Interviewer: The target is arsenate reductase from Actinomycetes, possibly just one domain of it, and the binder is a 78-residue minibinder.

Target sequence: MSDLAWVPRSCTLPTRERPLRAAEWDALFSERLRSLSRPRPLHLRLDLAGGPGVQERVRDLAERESGCCSFFTFTTAPGPGLVGLNVSVDQAHEAVLEALAVRAAAAGEQR

Starting design: NNFASRRIRRIQKILKKLKRKYYRKYGKPFPSSMQMDITLAVLEFFAQRGIDIDEISDEELDEQLDALLEYVEKRLGQ

Predicted complex (target, then binder):
């Protein structure tokens, strides 16, 4: 028997807050995701449509996420009309990064 | 919009088939709060069995669906 629904996901976000955080990411991706790539197994790149306040929104969300899920490393990169979001994990969390990629793609396709 | 690599497309296909099979069994969808957990469980299932998601045929996937659903049910307490 496994408690993997309750296995430490190395994330400290309280259970009641998880749907709200997920909705914030899904809203960002559905509104702004323009491309998604996986340059390396441990590195995910998301290009988001830029605009007023978008970089601050992305940075704020990423900072809050890494504060409770310390296995994620986020960096942002400017581009022409875009905010690039780089997500990296250690090898133990490769599957989590892949699950995030699948979620981002699904949300972006829902627009 | 088509953002998905070939691998992501295959994972999405697996998830769609799994969700459809779940719905037939229980008459309701997986809880939406479990979407990341379901994906993780699917990835674990194939990794534990040494099955390469990039190479699995549709026929092999269909053969695995009963076992996959059972694994996910146990993993998530369903």
């Amino acid at each position: 028997m496994s408690d993997l629904a309750w296995v430490p996901r190395s994330c400290t976000l309280p259970t009641r807050e998880r749907p709200l955080r997920a909705a914030e990411w899904d809203a960002l991706f559905s509104e702004r995701l323009r491309s998604l790539s996986r340059p390396r197994p441990l590195h995910l790149r998301l290009d988001l449509a830029g605009g007023p306040g978008v970089q601050e929104r992305v940075r704020d969300l990423a900072e809050r996420e890494s504060g409770c899920c310390s296995f994620f490393t986020f960096t942002t990169a400017p581009g022409p009309g875009l905010v690039g979001l780089n997500v990296s994990v250690d090898q133990a969390h490769e599957a989590v990064l892949e699950a995030l990629a699948v979620r981002a793609a699904a949300a972006g396709e829902q627009r | 919009n088509n953002f998905a690599s070939r691998r992501i497309r295959r994972i999405q296909k697996i998830l769609k088939k799994l969700k459809r099979k779940y719905y037939r069994k229980y008459g309701k969808p997986f809880p939406s709060s479990m979407q990341m957990d379901i994906t993780l469980a699917v990835l674990e299932f194939f990794a534990q069995r040494g099955i390469d998601i990039d190479e699995i045929s549709d026929e092999e996937l269909d053969e695995q669906l009963d076992a996959l659903l059972e694994y996910v049910e146990k993993r998530l307490g369903q």

Where do they meet?

Designer: Mainly along the target helix spanning Ala95 to Glu109. The binder's first helix contributes Arg7, Ile8 and Ile11, and its second Met36, Thr39, Leu40 and Leu43. Its loop residue Phe3 reaches target Leu33, Arg34 and Ser35. All structures and outcomes here are computed, not measured.

Interviewer: Each round edits the incumbent, the best design so far. Do binder edits glutamine 35 to tyrosine, threonine 39 to glutamate and tyrosine 71 to valine improve binding?

Designer: No, a large predicted regression, with no reliable placement of the binder. Thr39 lies against target Ala99, where a charge may be unwelcome, but the three edits can't be separated.

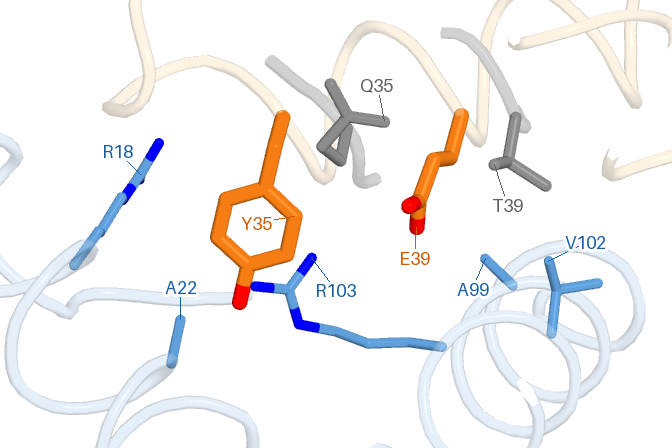
Threonine 39 to glutamate and glutamine 35 to tyrosine near target Ala99 and Arg103, with old side chains gray, new ones orange and target residues blue. Here and below, any dashes link polar atoms that lie close in one sampled model; a bond that most other predictions lack is treated as absent in the text.

Interviewer: Are leucine 43 to methionine and glutamate 73 to leucine a gain or a loss?

Designer: A predicted loss. Met43 keeps leucine's partners, target Ala95 and Glu98, while position 73 stays off the interface. Binder Arg7 stops nestling against Glu98, though the cause is unclear.

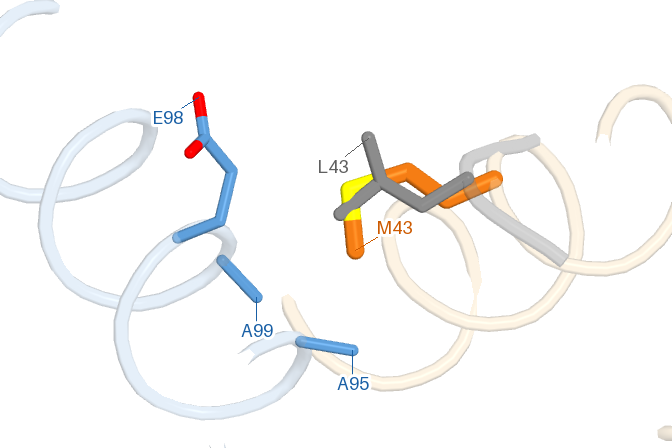
Leucine 43 to methionine beside target Ala95, Glu98 and Ala99.

Interviewer: Do leucine 15 to phenylalanine, leucine 40 to arginine and glutamate 44 to aspartate help or hurt?

Designer: They hurt badly in the prediction, leaving no credible complex. Leu40 covers target Ala95, Val96 and Ala99, a nonpolar patch that probably suits arginine poorly, though the other edits may contribute.

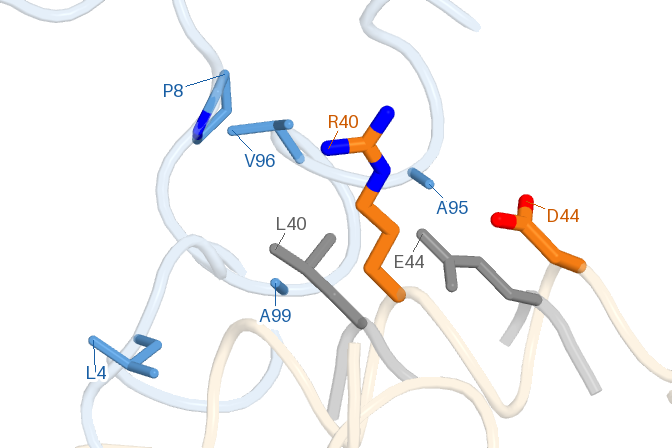
Leucine 40 to arginine and glutamate 44 to aspartate near target Ala95, Val96 and Ala99.

Interviewer: Does leucine 40 to phenylalanine alone outperform the incumbent?

Designer: No, it is predicted to underperform by far. The ring retains target Ala95 and Val96 but loses Ala99. Shape apparently matters here as well as hydrophobicity.

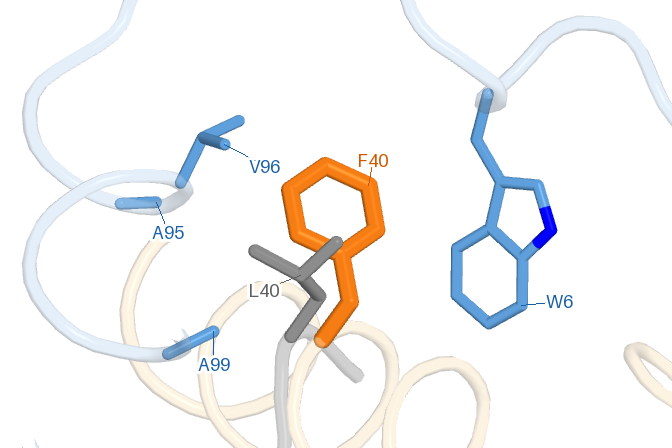
Leucine 40 to phenylalanine among target Trp6, Ala95, Val96 and Ala99.

Interviewer: Before I order phenylalanine 3 to asparagine with isoleucine 8 to tyrosine, do they hurt binding?

Designer: Yes, predicted binding suffers greatly. Tyr8 adds contacts, including a hydrogen bond to target Arg38, but the binder moves and Asn3 abandons the ring's hold on target Leu33, Arg34, Ser35, Gly108 and Glu109. That loss may outweigh the additions.

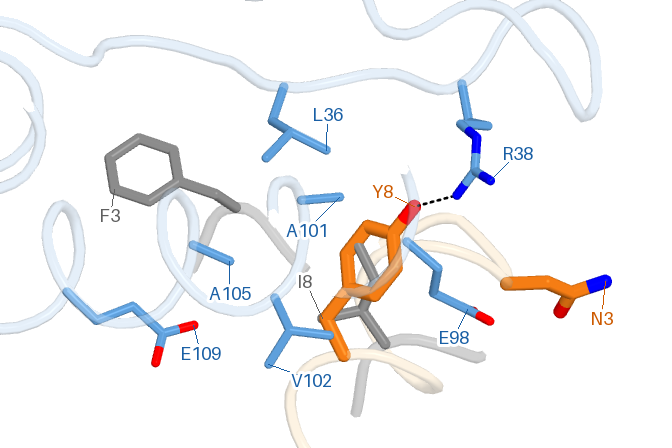
Isoleucine 8 to tyrosine and phenylalanine 3 to asparagine near target Leu36, Arg38 and Val102.

Interviewer: What happens with asparagine 1 to aspartate, phenylalanine 3 to isoleucine and arginine 7 to lysine?

Designer: Predicted binding deteriorates sharply. Ile3, although hydrophobic, holds none of the ring's contacts, and Lys7 only grazes target Glu98, where arginine makes a salt bridge. Either could be costly. The starting design remains the incumbent.

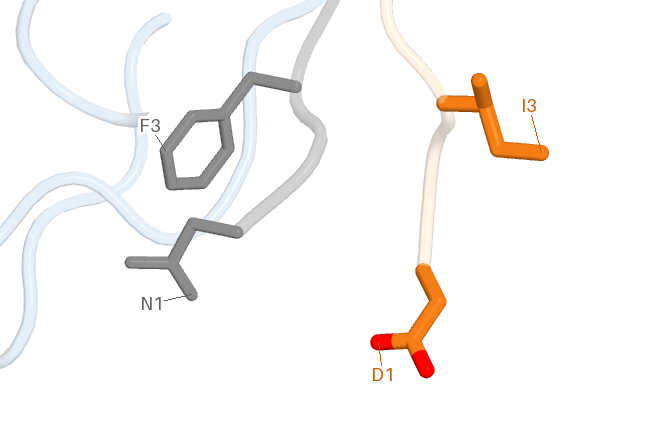
Phenylalanine 3 to isoleucine and asparagine 1 to aspartate, with the old binder overlaid on the new pose and no target residue near enough to draw.

Interviewer: Are glutamine 12 to valine and aspartate 37 to glutamate an improvement?

Designer: Yes, a predicted improvement, and both are carried forward. Val12 settles against target Ala106, which glutamine only brushes. The longer Glu37 reaches target Trp6 and forms a salt bridge with Arg18. The binder repositions, pairing its Lys16 with target Glu109 and its Ser33 with Arg18 and Pro19. Neither edit can claim sole credit.

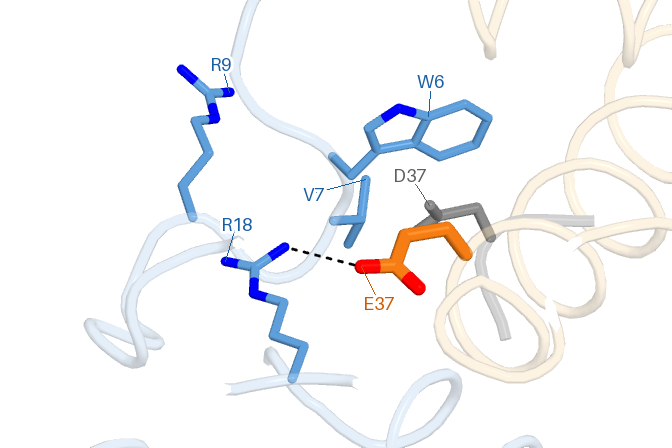
Aspartate 37 to glutamate near target Trp6 and Arg18.

Interviewer: Is serine 33 to alanine a gain or a loss?

Designer: Seemingly a wash in the prediction, so serine stays. Alanine also rests against target Arg18 and Pro19. Binder Glu37 loses its salt bridge, suggesting that pairing is dispensable.

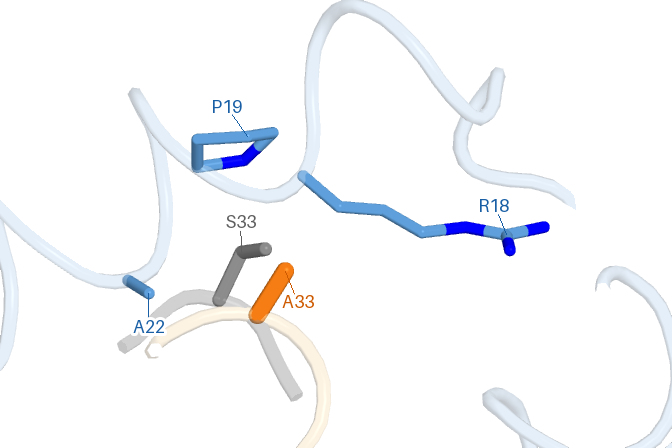
Serine 33 to alanine beside target Arg18, Pro19 and Ala22.

Interviewer: Do asparagine 2 to proline, isoleucine 11 to leucine and valine 42 to isoleucine help or hurt?

Designer: They are predicted to help, and all join the incumbent. Leu11 keeps target Glu98 and Val102, while positions 2 and 42 make no lasting contact. Binder Val12 gains target Val102 and Ala105, so the first helix may sit more snugly.

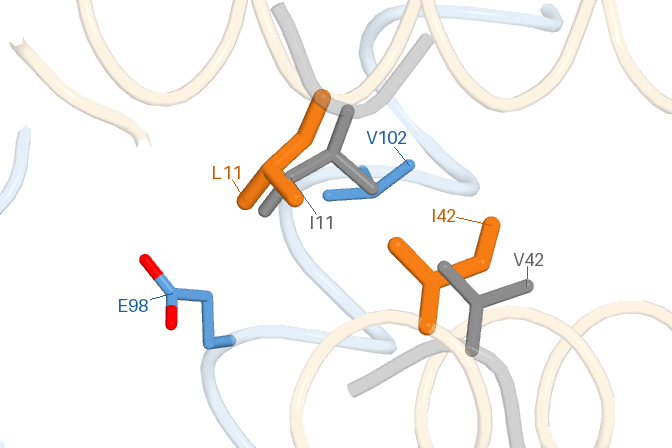
Isoleucine 11 to leucine and valine 42 to isoleucine, with target Glu98 and Val102.

Interviewer: Do leucine 11 to proline, leucine 43 to methionine and arginine 75 to proline outperform that design?

Designer: No, they fall far short in the prediction. Met43 adds target Ala99, but Pro11 loses Glu98, Pro75 loses Trp6, and the binder shifts. Both prolines fall in helices, where their missing backbone hydrogen bond plausibly disrupts the fold.

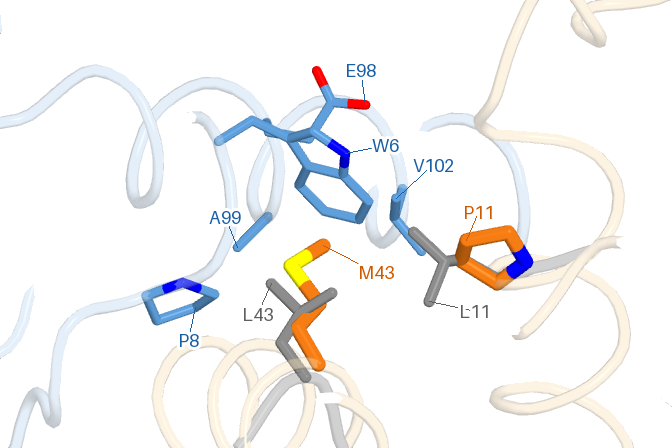
Leucine 43 to methionine and leucine 11 to proline near target Glu98, Ala99 and Val102, with the old binder overlaid on the new pose.

Interviewer: Would isoleucine 38 to glutamate hurt binding?

Designer: Yes, severely, by prediction. Ile38 has no stable target contact, whereas glutamate gains a salt bridge to target Arg103, and binder Ser33 slips off Arg18. The contacts hardly explain so large a drop; perhaps isoleucine supports the binder's own core.

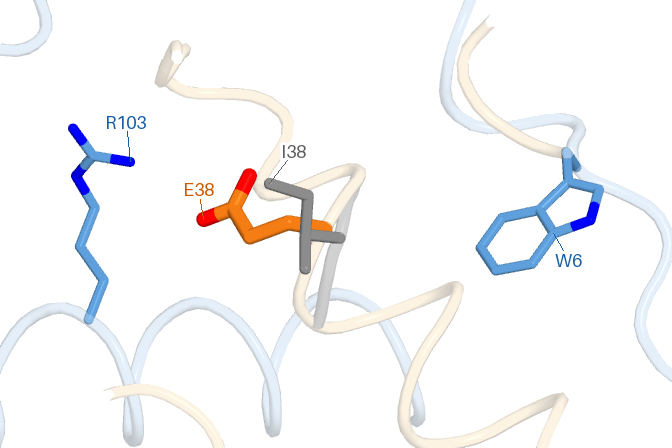
Isoleucine 38 to glutamate with target Trp6 and Arg103.

Interviewer: What happens with alanine 41 to phenylalanine?

Designer: Predicted binding stays level, and alanine is kept. Neither side chain engages the target, though binder Leu40 loses touch with target Trp6.

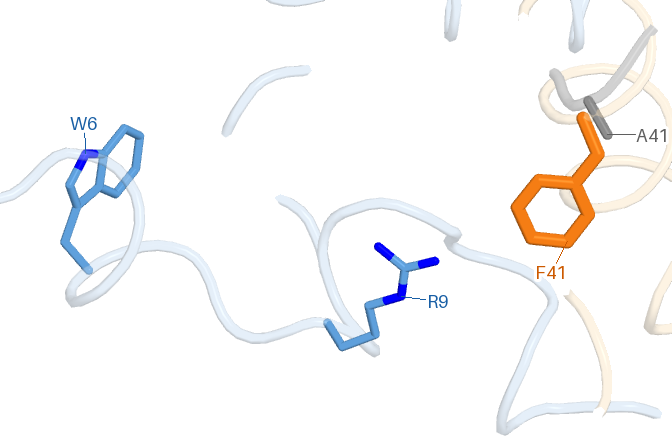
Alanine 41 to phenylalanine near target Trp6 and Arg9.

Interviewer: Do isoleucine 38 to tryptophan, threonine 39 to valine and leucine 43 to phenylalanine improve things?

Designer: No, a large computed regression. Trp38 stays off the target, Val39 keeps Ala99 and Val102, and Phe43 adds Ala95 and Ala99. Yet the binder moves, and its Arg7 and Leu11 no longer lean on target Glu98. The added bulk may unseat the helices.

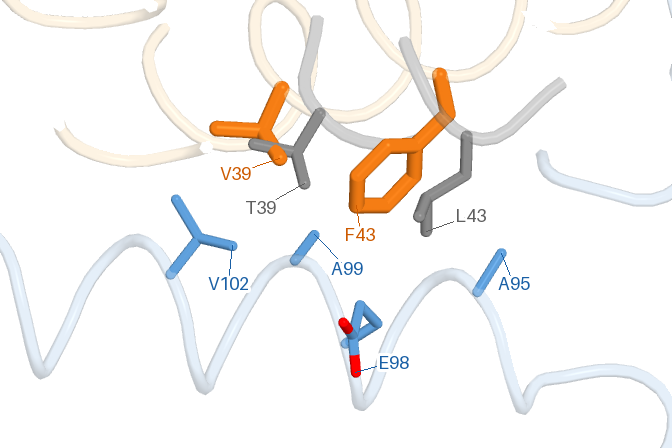
Leucine 43 to phenylalanine and threonine 39 to valine along target Ala95, Glu98, Ala99 and Val102.

Interviewer: Is alanine 4 to glycine a gain or a loss?

Designer: A predicted gain, making a new incumbent. Either residue only skims target Leu36, but neighbouring binder Phe3 gains target Ala105 and Glu109. Glycine's flexibility may let the loop seat that ring better.

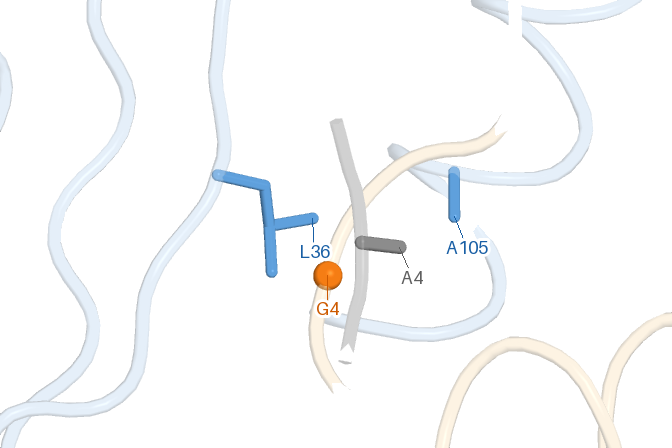
Alanine 4 to glycine near target Leu36 and Ala105.

Interviewer: Do leucine 15 to isoleucine and leucine 40 to tyrosine help or hurt?

Designer: They are expected to hurt greatly. Position 15 still just grazes target Val102. Tyr40 picks up target Ala5 but gives up Val96 and Ala99, and several contacts elsewhere disappear. As with phenylalanine, a ring seems to fit poorly.

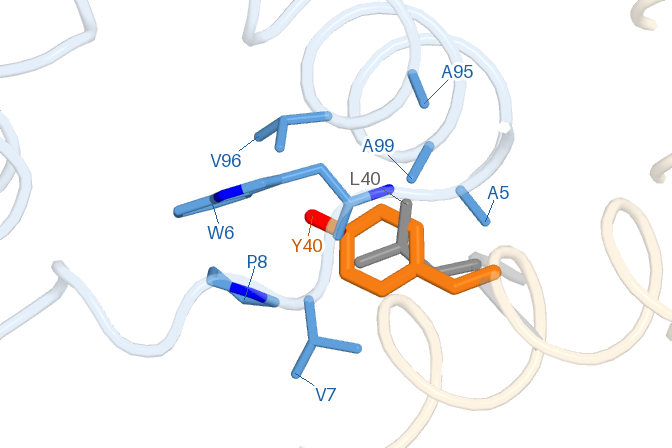
Leucine 40 to tyrosine near target Ala5, Trp6, Val96 and Ala99.

Interviewer: Does serine 32 to glutamate outperform the incumbent?

Designer: No, predicted performance is on par, so serine stays. A backbone hydrogen bond with target Arg103 gives way to a like charge near target Asp26. That sounds unfavourable, and the contacts don't explain the tolerance.

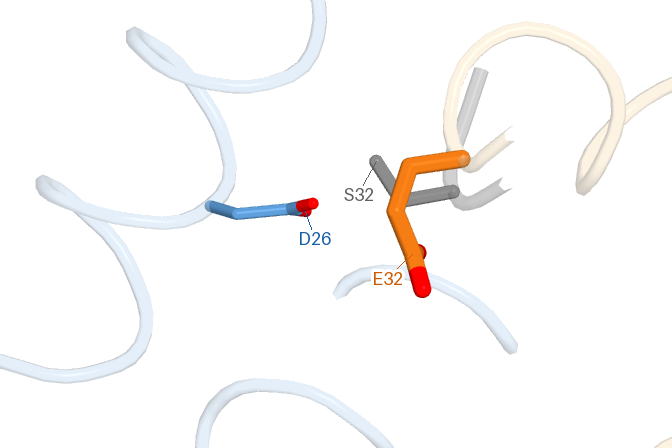
Serine 32 to glutamate near target Asp26.

Interviewer: Would arginine 75 to lysine hurt binding?

Designer: No, it is computed to be essentially neutral, and isn't adopted. Lysine drops arginine's salt bridge to target Asp3, so this third-helix contact appears to contribute little.

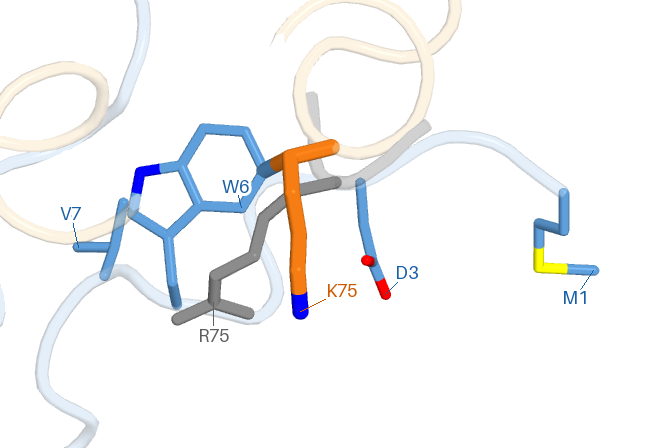
Arginine 75 to lysine near target Asp3 and Trp6.

Interviewer: Which design comes out best?

Designer: The one carrying asparagine 2 to proline, alanine 4 to glycine, isoleucine 11 to leucine, glutamine 12 to valine, aspartate 37 to glutamate and valine 42 to isoleucine. It is predicted to bind far better than the start, with a confidently modelled interface.

Final design: NPFGSRRIRRLVKILKKLKRKYYRKYGKPFPSSMQMEITLAILEFFAQRGIDIDEISDEELDEQLDALLEYVEKRLGQ

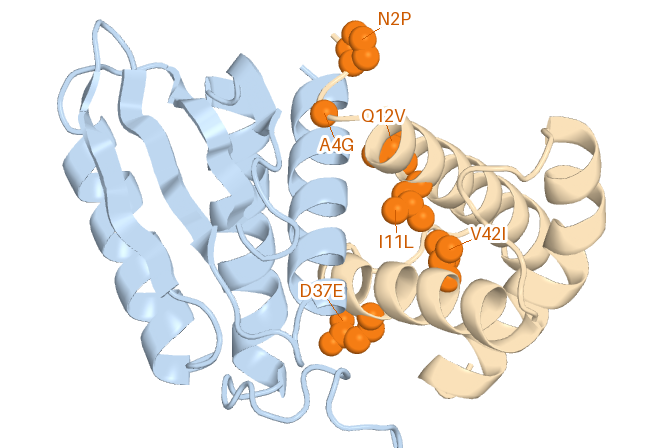
The whole final complex, with the target pale blue, the binder pale orange and side chains that differ from the start as orange spheres.

Interviewer: So what does this target want from a binder?

Designer: The predictions favor compact nonpolar coverage of its alanine- and valine-rich helix. That means binder Ile8, Leu11 and Val12 around target Val102, with Met36, Thr39, Leu40 and Leu43 spanning target Ala95 to Arg103. Leucine at 40 has the clearest support. They also favor Phe3 with flexible Gly4 beside it, Arg7 against target Glu98, and Ile38, though it makes no lasting target contact.

They disfavor rings at 40, glutamate at 38 and, on evidence from combined edits, replacing Phe3 or Leu43, charging 39 or 40, and putting proline inside helices. Binder positions 32, 33, 41 and 75 tolerate the changes tried. Salt bridges are an unreliable guide: those to target Arg18 and Asp3 can go at little predicted cost, while a new one to Arg103 accompanies a large predicted loss.